A minibinder for a CoA-binding domain, one side chain at a time

A surface that mixes hydrocarbon, charge and exposed backbone poses a chemical problem: a binder must cover the greasy parts while making up for the water it strips from the polar ones. Such a surface was offered by the target here, a CoA-binding domain-containing protein from Candidatus Falkowbacteria. All the structures and effects described below are predictions from a structural model, plausible but untested by experiment.

Target sequence: MRLTKNKIVAVVGASADPEKYGNKILNTLKVKGVKVYPVNPKADCIGGLRVWHSLKELPEKPDIISIVVPPAVSLQIVEQAKELGFDNLWFQPGSFDEQVIKKAESLNLNIEIEACILVAAISL

Starting binder, 67 residues: QSEEEELAAMFNQEIEEAERAIAEGSPDVAKEYEELKKDLMKNGPRMFGYEDDYEWDEENKRWRPVQ

Structure prediction before any mutation:
Amino acid sequence: MRLTKNKIVAVVGASADPEKYGNKILNTLKVKGVKVYPVNPKADCIGGLRVWHSLKELPEKPDIISIVVPPAVSLQIVEQAKELGFDNLWFQPGSFDEQVIKKAESLNLNIEIEACILVAAISL
Amino acid sequence: QSEEEELAAMFNQEIEEAERAIAEGSPDVAKEYEELKKDLMKNGPRMFGYEDDYEWDEENKRWRPVQ
């Protein structure tokens, strides 16, 4: 799974809080010119971007789903991604546990759990 | 290894990845990686939503679970 400027990224767990990872990922991707969709069920706008309340509402298929929510929520996101045909999941620290990984693998999804998406975004 | 220790290891792994990016990256982005590293050392657990269960160990330059 490789991040490039032509990829479409959904950020599940996007946040308006500038100290949160979901804010830093979103802002860095935006500044680097990546098409990014913030996903958060409780917000309508973050950093001048429209917020989508679920993956199902997205106006187009993302190439990568960045996951910055707790493991219990990540399980739901894994199931939704499979149902919608979104195959590539990039997890942050604290967003997955063994159950989340086993679920995603059992569904034949592509997962990234070692590389930091923010480190990758900075080098774009 | 407890869940808290595993999460602390993940926060510290992010710091290590930022350090590698500083050492291996171009000068053009080194400042951005330095800022990321500072943020992780100052607010790593909070950045990932884990605010009260971790403390910074200044001697060892790492996060650890609160005892």
């Amino acid at each position: 799974m490789r991040l490039t400027k032509n990829k479409i990224v959904a950020v599940v767990g996007a946040s308006a809080d500038p100290e949160k990872y979901g804010n830093k990922i979103l802002n860095t991707l935006k500044v680097k010119g990546v098409k990014v969709y913030p996903v958060n069920p409780k917000a309508d706008c973050i950093g001048g971007l429209r917020v989508w309340h679920s993956l199902k509402e997205l106006p187009e298929k993302p190439d990568i789903i960045s996951i910055v929510v707790p493991p219990a929520v990540s399980l739901q996101i894994v199931e939704q991604a499979k149902e919608l045909g979104f195959d590539n999941l990039w997890f942050q620290p604290g967003s997955f546990d063994e159950q989340v990984i086993k679920k995603a693998e059992s569904l034949n999804l592509n997962i990234e759990i070692e590389a930091c998406i923010l480190v990758a975004a900075i080098s774009l | 290894q407890s869940e808290e220790e595993e999460l602390a290891a993940m926060f510290n792994q992010e710091i290590e990845e930022a350090e590698r990016a500083i050492a291996e990256g171009s000068p053009d982005v080194a400042k951005e990686y330095e800022e990321l590293k500072k943020d992780l050392m100052k607010n790593g657990p909070r950045m990932f939503g884990y605010e009260d269960d971790y403390e910074w160990d200044e001697e060892n330059k790492r996060w650890r679970p609160v005892q």

The binder's first helix lay against the target's loops around Pro93 and Cys116. Its second helix ran from the target's helical Leu118, Val119 and Ile122 across to Lys24 and Tyr21. Each round made one substitution in the reference, meaning the best design so far, and was judged against it.

In round 1, the binder was altered by F48Y, and its predicted grip on the target was loosened. Phe48, in the second helix, had rested against the target's Tyr21, Gln92 and Pro93. Tyrosine kept those contacts and added a hydrogen bond to Gln92, but elsewhere the binder's Arg46 lost its salt bridges to the target's Asp17 and Glu19. The new bond may not have repaid that loss and the cost of taking a hydroxyl out of water. Phe48 stayed.

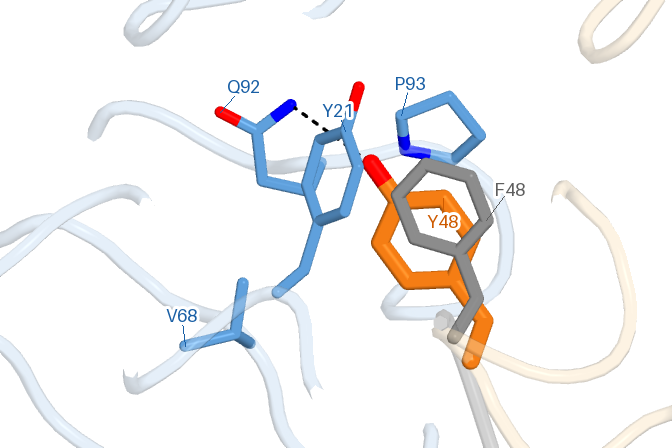
F48Y beside the target's Tyr21, Val68, Gln92 and Pro93, with the old side chain gray, the new one orange and target residues blue. Each close-up shows one of several predicted models, with close polar atoms joined by dashes; a bond that most other predictions lack is treated as absent in the text.

By the model's reckoning, the V29K variant of round 2 was about as good a binder as the reference. Val29, in a binder loop, had only grazed the target's Ile122. Lysine formed a hydrogen bond to the backbone of the target's Leu124 but brought its positive charge near the target's Lys32. Attraction and repulsion perhaps cancelled, and valine was retained.

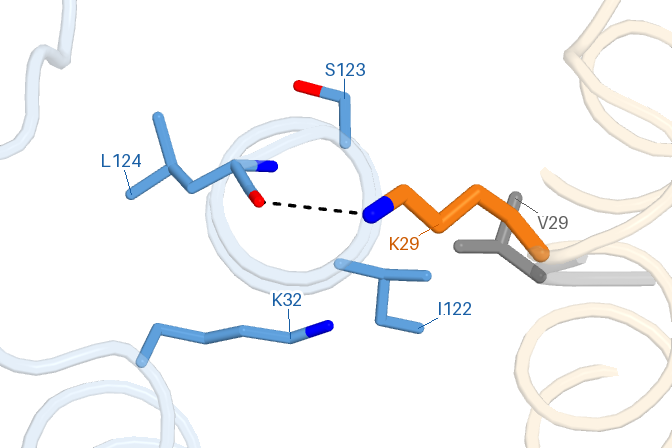
V29K near the target's Lys32, Ile122, Ser123 and Leu124.

For the Y50L variant of round 3, the predicted affinity declined steeply. The binder's loop residue Tyr50 had lain against the target's Gly94 and hydrogen-bonded to its backbone. With leucine, the binder could not be placed reliably on the target. Glycine leaves its backbone accessible, which probably suited a flat ring with a polar tip better than a branched hydrocarbon. Tyr50 was kept.

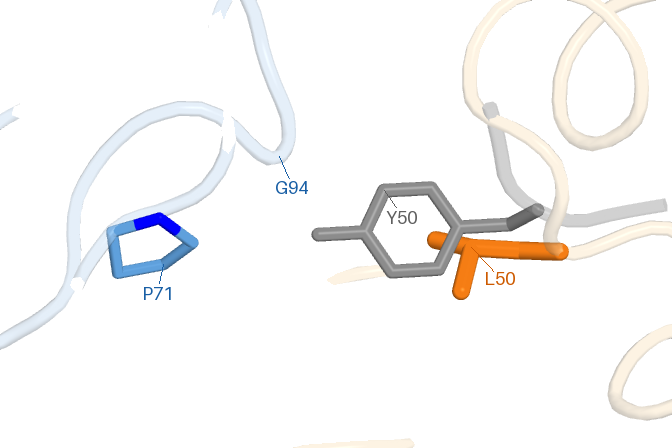
Y50L with the target's Pro71 and Gly94.

Round 4 tested D39L, and the verdict was a binder predicted to be far looser than the reference. Asp39, in the second helix, had touched the target's Lys24 and formed a salt bridge with it. Leucine offered no partner for that positive charge, a plausible reason why no dependable arrangement of the complex emerged. It was discarded.

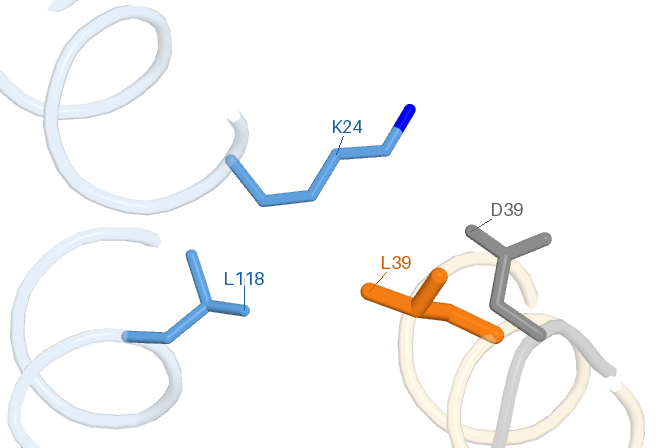
D39L with the target's Lys24 and Leu118.

The Y33H variant of round 5 was predicted to bind less strongly. Tyr33, also in the second helix, had covered the target's Val119 and Ile122 and hydrogen-bonded to the backbone of Val119. Histidine still touched both residues but bonded to the target's Ser123 instead. The smaller, more polar ring seemed unable to supply both the same cover and the backbone bond, and tyrosine remained.

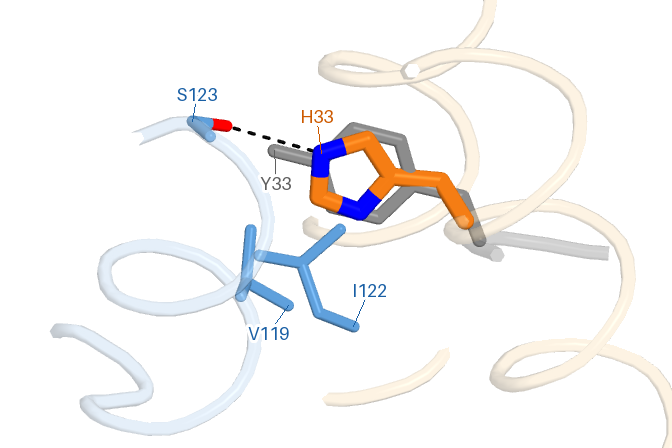
Y33H against the target's Val119, Ile122 and Ser123.

Carrying E17Q, the modelled complex of round 6 appeared more stable than the reference. Glu17, in the binder's first helix, had contacted the target's Ala115, Cys116 and Val119, with a hydrogen bond to the Cys116 backbone. Glutamine gave up the Val119 contact, kept the rest and added a bond to the backbone of the target's Glu114, as did the binder's Gln13. An amide can donate as well as accept hydrogen bonds, and it is cheaper to bury than a carboxylate, which probably suited this stretch of backbone. E17Q entered the reference.

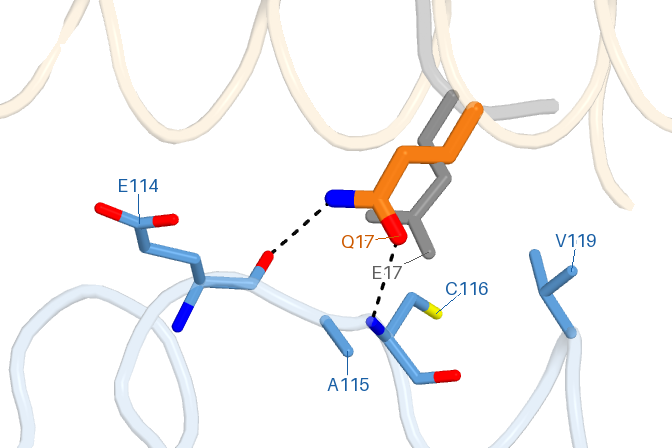
E17Q beside the target's Glu114, Ala115, Cys116 and Val119.

In round 7, the binder was altered by R46W, and its computed hold on the target was greatly weakened. Arg46, in the second helix, had formed salt bridges with the target's Asp17 and Glu19 and leaned on Glu19 and Lys20. The tryptophan variant had no trustworthy bound structure. A bulky neutral ring was presumably a poor match for this charged loop, so arginine stayed.

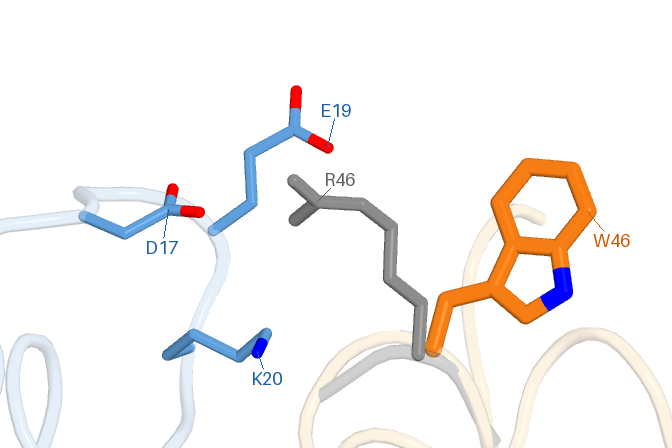
R46W, laid onto the earlier design's pose, with the target's Asp17, Glu19 and Lys20.

The model reckoned the Y33F variant of round 8 a weaker binder than the reference. By now the binder's Tyr33 was hydrogen-bonding to the backbone of both Val119 and Ser123 on the target. Phenylalanine preserved the packing against Val119 and Ile122 but lost those bonds. Because the two side chains differ only by a hydroxyl, this pointed to a useful role for that group. Taken with Y33H, it suggested that the position needed both a large ring and a polar tip, and Tyr33 was again retained.

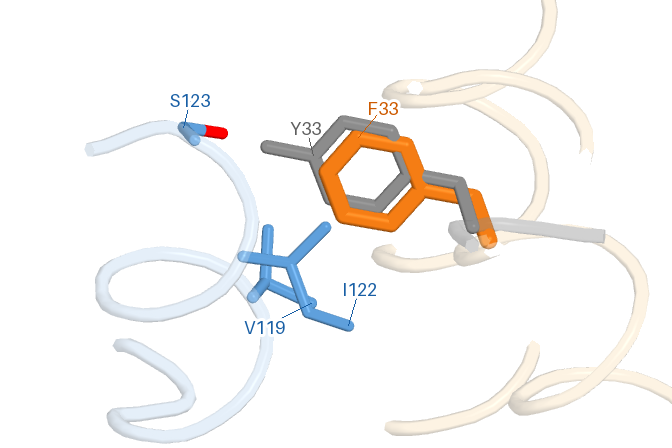
Y33F against the target's Val119, Ile122 and Ser123.

For the Q13N variant of round 9, the predicted affinity improved. Gln13, in the binder's first helix, had hydrogen-bonded to the backbone of the target's Glu114, and asparagine did the same. The contacts therefore did not explain the gain, although a shorter side chain might give up less freedom in making that bond. Q13N joined E17Q in the reference.

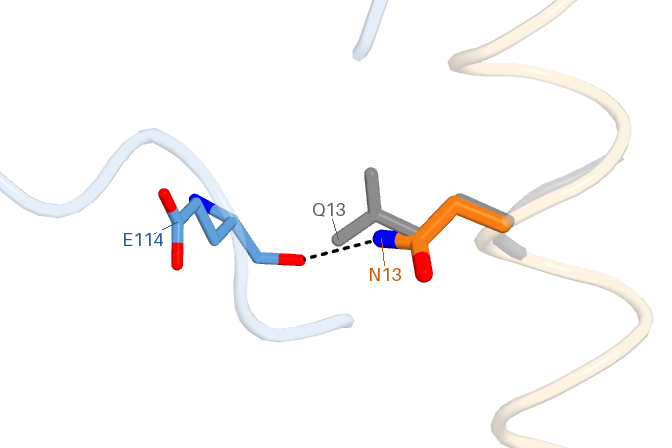
Q13N next to the target's Glu114.

Round 10 brought F11H and a binder expected to be much looser than the reference. Phe11, in the first helix, had rested on the target's Pro93. Histidine kept that contact and also touched and hydrogen-bonded to the target's Tyr21. Other contacts shifted: the binder's Leu40 gained one with the target's Tyr21, while its Leu7, Gln17 and Val29 lost packing on Gly94, Cys116 and Ile122, respectively. A polar ring in nonpolar surroundings may have unsettled the fit, and Phe11 was kept.

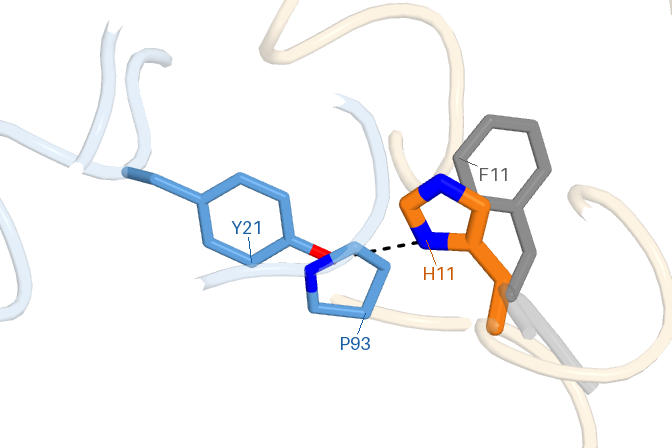
F11H with the target's Tyr21 and Pro93.

The Q17L variant of round 11 was expected to bind far less strongly. The binder's Gln17 had hydrogen-bonded to the backbone of the target's Glu114 and Cys116 while touching Ala115 and Cys116. Leucine could make no such bonds, and its complex could not be modelled with confidence. With glutamine ahead of glutamate and leucine far behind glutamine, the position appeared to need hydrogen bonding, preferably without charge. Gln17 stayed.

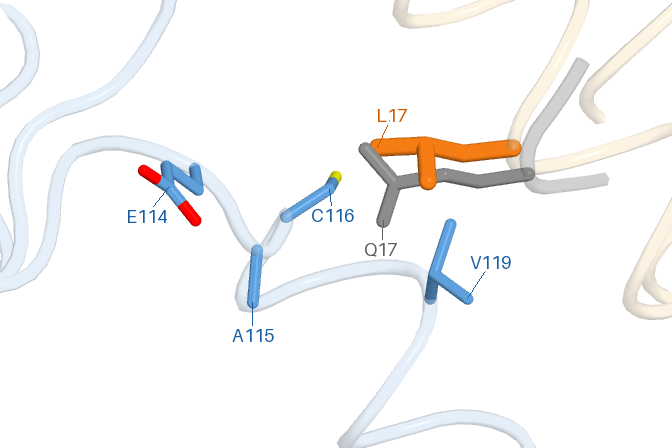
Q17L beside the target's Glu114, Ala115, Cys116 and Val119.

Carrying A18L, the predicted complex of round 12 looked much less stable than the reference. Ala18, in the first helix, had scarcely reached the target's Val119. Leucine did pack against it, but the binder's neighbouring Gln17 lost its contact with Ala115 and its bond to the Cys116 backbone, and its Leu7 left Pro93. The longer side chain may have wedged the helix away from the target. It was not adopted.

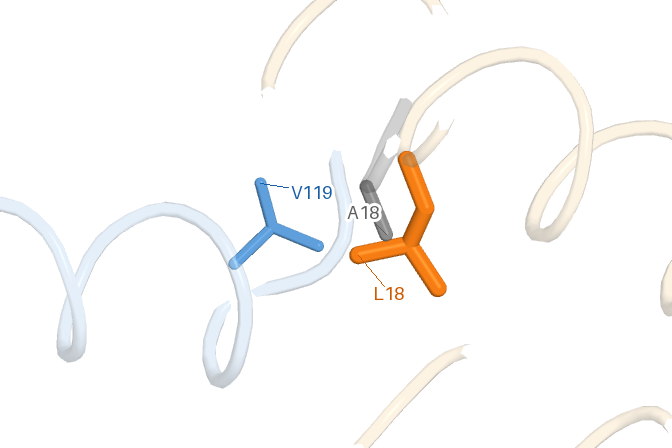
A18L facing the target's Val119.

In round 13, the binder was altered by D39T, and its expected grip was loosened severely. Threonine could not reproduce the salt bridge from the binder's Asp39 to the target's Lys24, and the binder's placement became uncertain. Since a nonpolar and a small polar replacement had both fared badly, the negative charge was the likeliest missing ingredient. Aspartate remained.

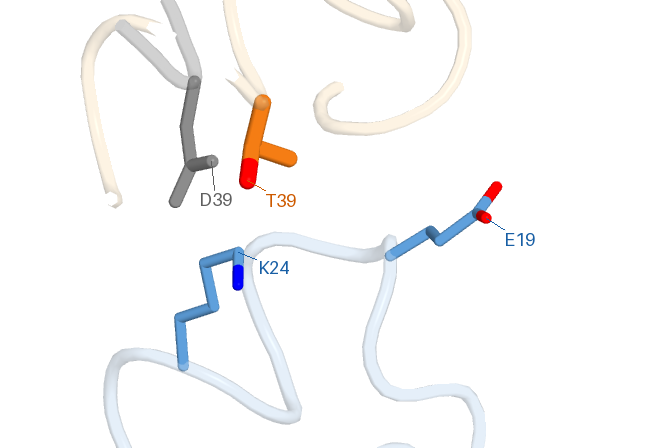
D39T with the target's Glu19 and Lys24.

By the model's estimate, the E14Y variant of round 14 was a stronger binder than the reference. Glu14, in the first helix, had touched the target's Pro93 and Cys116 without a charged partner. Tyrosine kept both contacts, extended to the target's Tyr21 and Ala115, and hydrogen-bonded to the Ala115 backbone. The binder's Gln17 and Asp39 lost some packing, but replacing an unpaired charge with a ring that spanned this largely nonpolar patch apparently outweighed that. E14Y was carried forward with Q13N and E17Q.

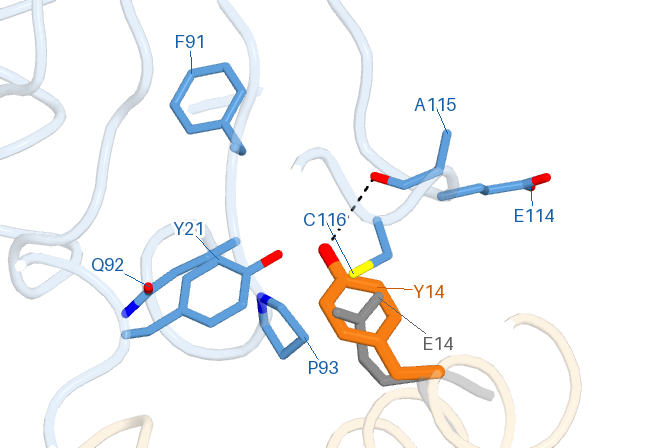
E14Y among the target's Tyr21, Phe91, Gln92, Pro93, Glu114, Ala115 and Cys116.

For the V66K variant of round 15, the computed affinity held steady. Position 66 lay in a loop near the end of the binder chain, and neither valine nor lysine made lasting contact with the target. That probably explained the indifference to charge, and the reference was unchanged.

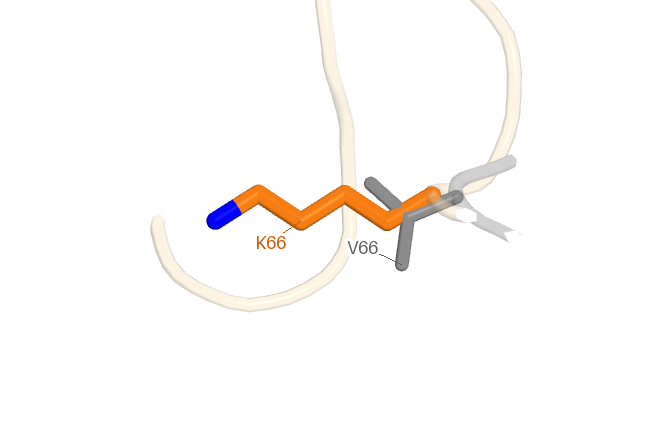
V66K, with no target residue close enough to be drawn.

Round 16 tried A18V, giving a binder predicted to be on par with the reference. Valine, like alanine, only brushed the target's Val119. Set beside A18L, this suggested room for a little extra bulk but not for leucine's reach, although leucine had been tried before Tyr14 was present. Ala18 was retained.

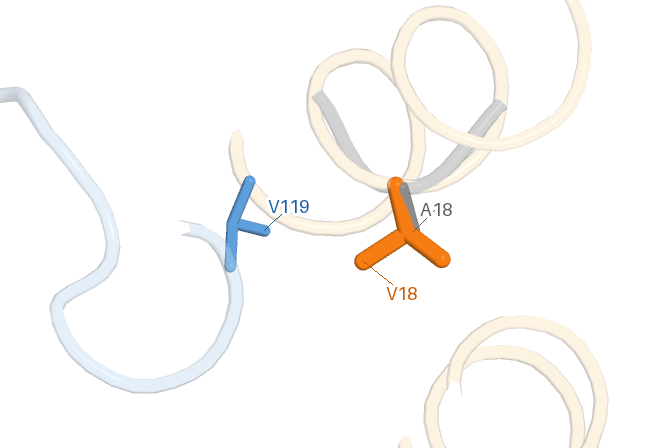
A18V facing the target's Val119.

The E32D variant of round 17 was predicted to bind about as strongly as the reference. The binder's Glu32, in the second helix, had formed a salt bridge with the target's Lys32 and touched Ile122. The shorter aspartate kept only the Ile122 contact, which implied that the bridge contributed little. Glutamate stayed.

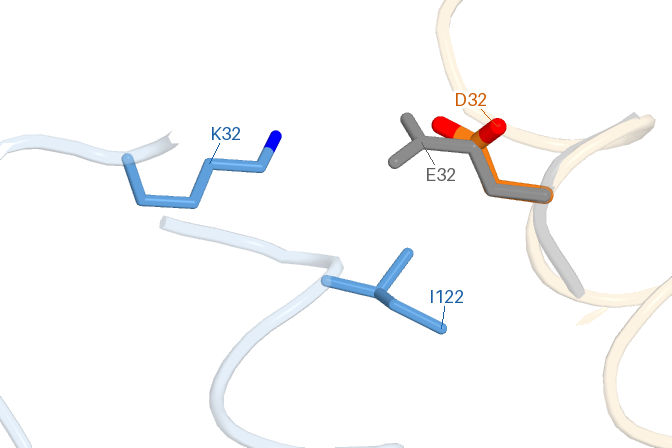
E32D with the target's Lys32 and Ile122.

Carrying E32T, the modelled complex of round 18 appeared as stable as the reference. Threonine removed the charge altogether, again losing the bridge to the target's Lys32 while still touching Ile122. It was not adopted, but the contrast with the binder's Asp39 was instructive: salt bridges that looked alike could differ greatly in predicted worth.

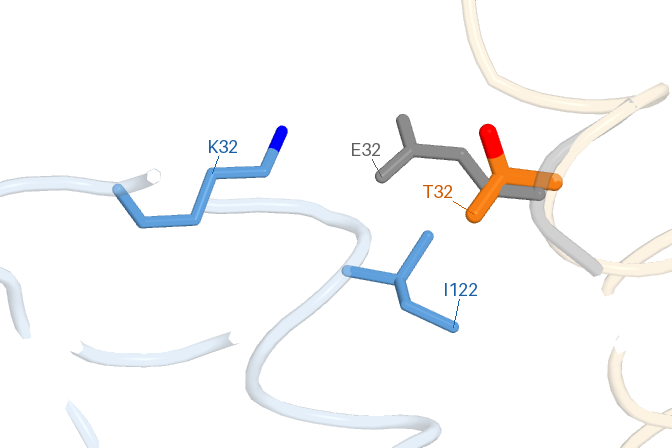
E32T with the target's Lys32 and Ile122.

The best design overall was that of round 14, with Q13N, E14Y and E17Q, all in the first helix. It was predicted to bind far better than the starting design, and its interface was modelled with confidence.

Final binder: QSEEEELAAMFNNYIEQAERAIAEGSPDVAKEYEELKKDLMKNGPRMFGYEDDYEWDEENKRWRPVQ

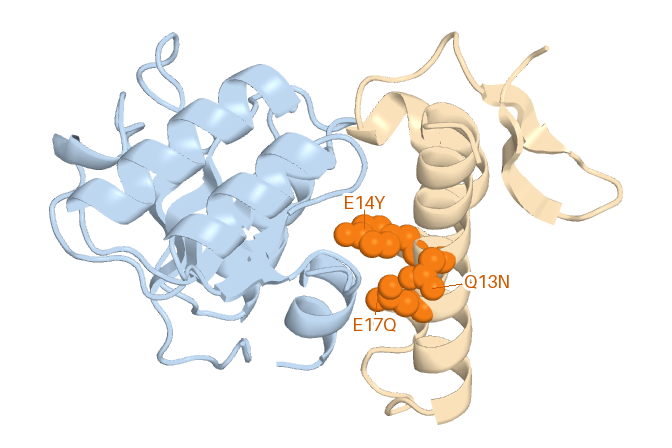
The whole final complex, with the target pale blue, the binder pale orange and the side chains that differ from the start as orange spheres.

Taken together, the predictions favored a binder that paired with the target's exposed backbone while covering the nonpolar surface beside it. Along the target's Glu114 to Cys116, that meant tyrosine at binder position 14 and a neutral amide at 17. Asparagine was preferred at 13, although its bond was not evident in the final complex. Tyrosines at binder positions 33 and 50 supplied a ring and a backbone bond at the target's Val119 and Gly94, respectively.

Around the target's Pro93, phenylalanine was favored over the more polar rings tried at binder positions 11 and 48. The binder's Leu7, Met10, Leu36 and Met47 added nonpolar packing, and Met47 a backbone-to-backbone bond with the target's Tyr21, but none of these was varied. The predictions also favored a negative charge at binder position 39, opposite the target's Lys24, and arginine over tryptophan at 46, though Arg46 was not among the final contacts. Binder positions 29, 32 and 66 tolerated the changes tried.

What the predictions disfavored was removing the backbone-bonding groups at binder positions 17, 33 and 50, neutralizing position 39, or lengthening position 18 to leucine. Nor was a new hydrogen bond enough in itself, since those at positions 11 and 48 came with lost contacts elsewhere and weaker predicted binding.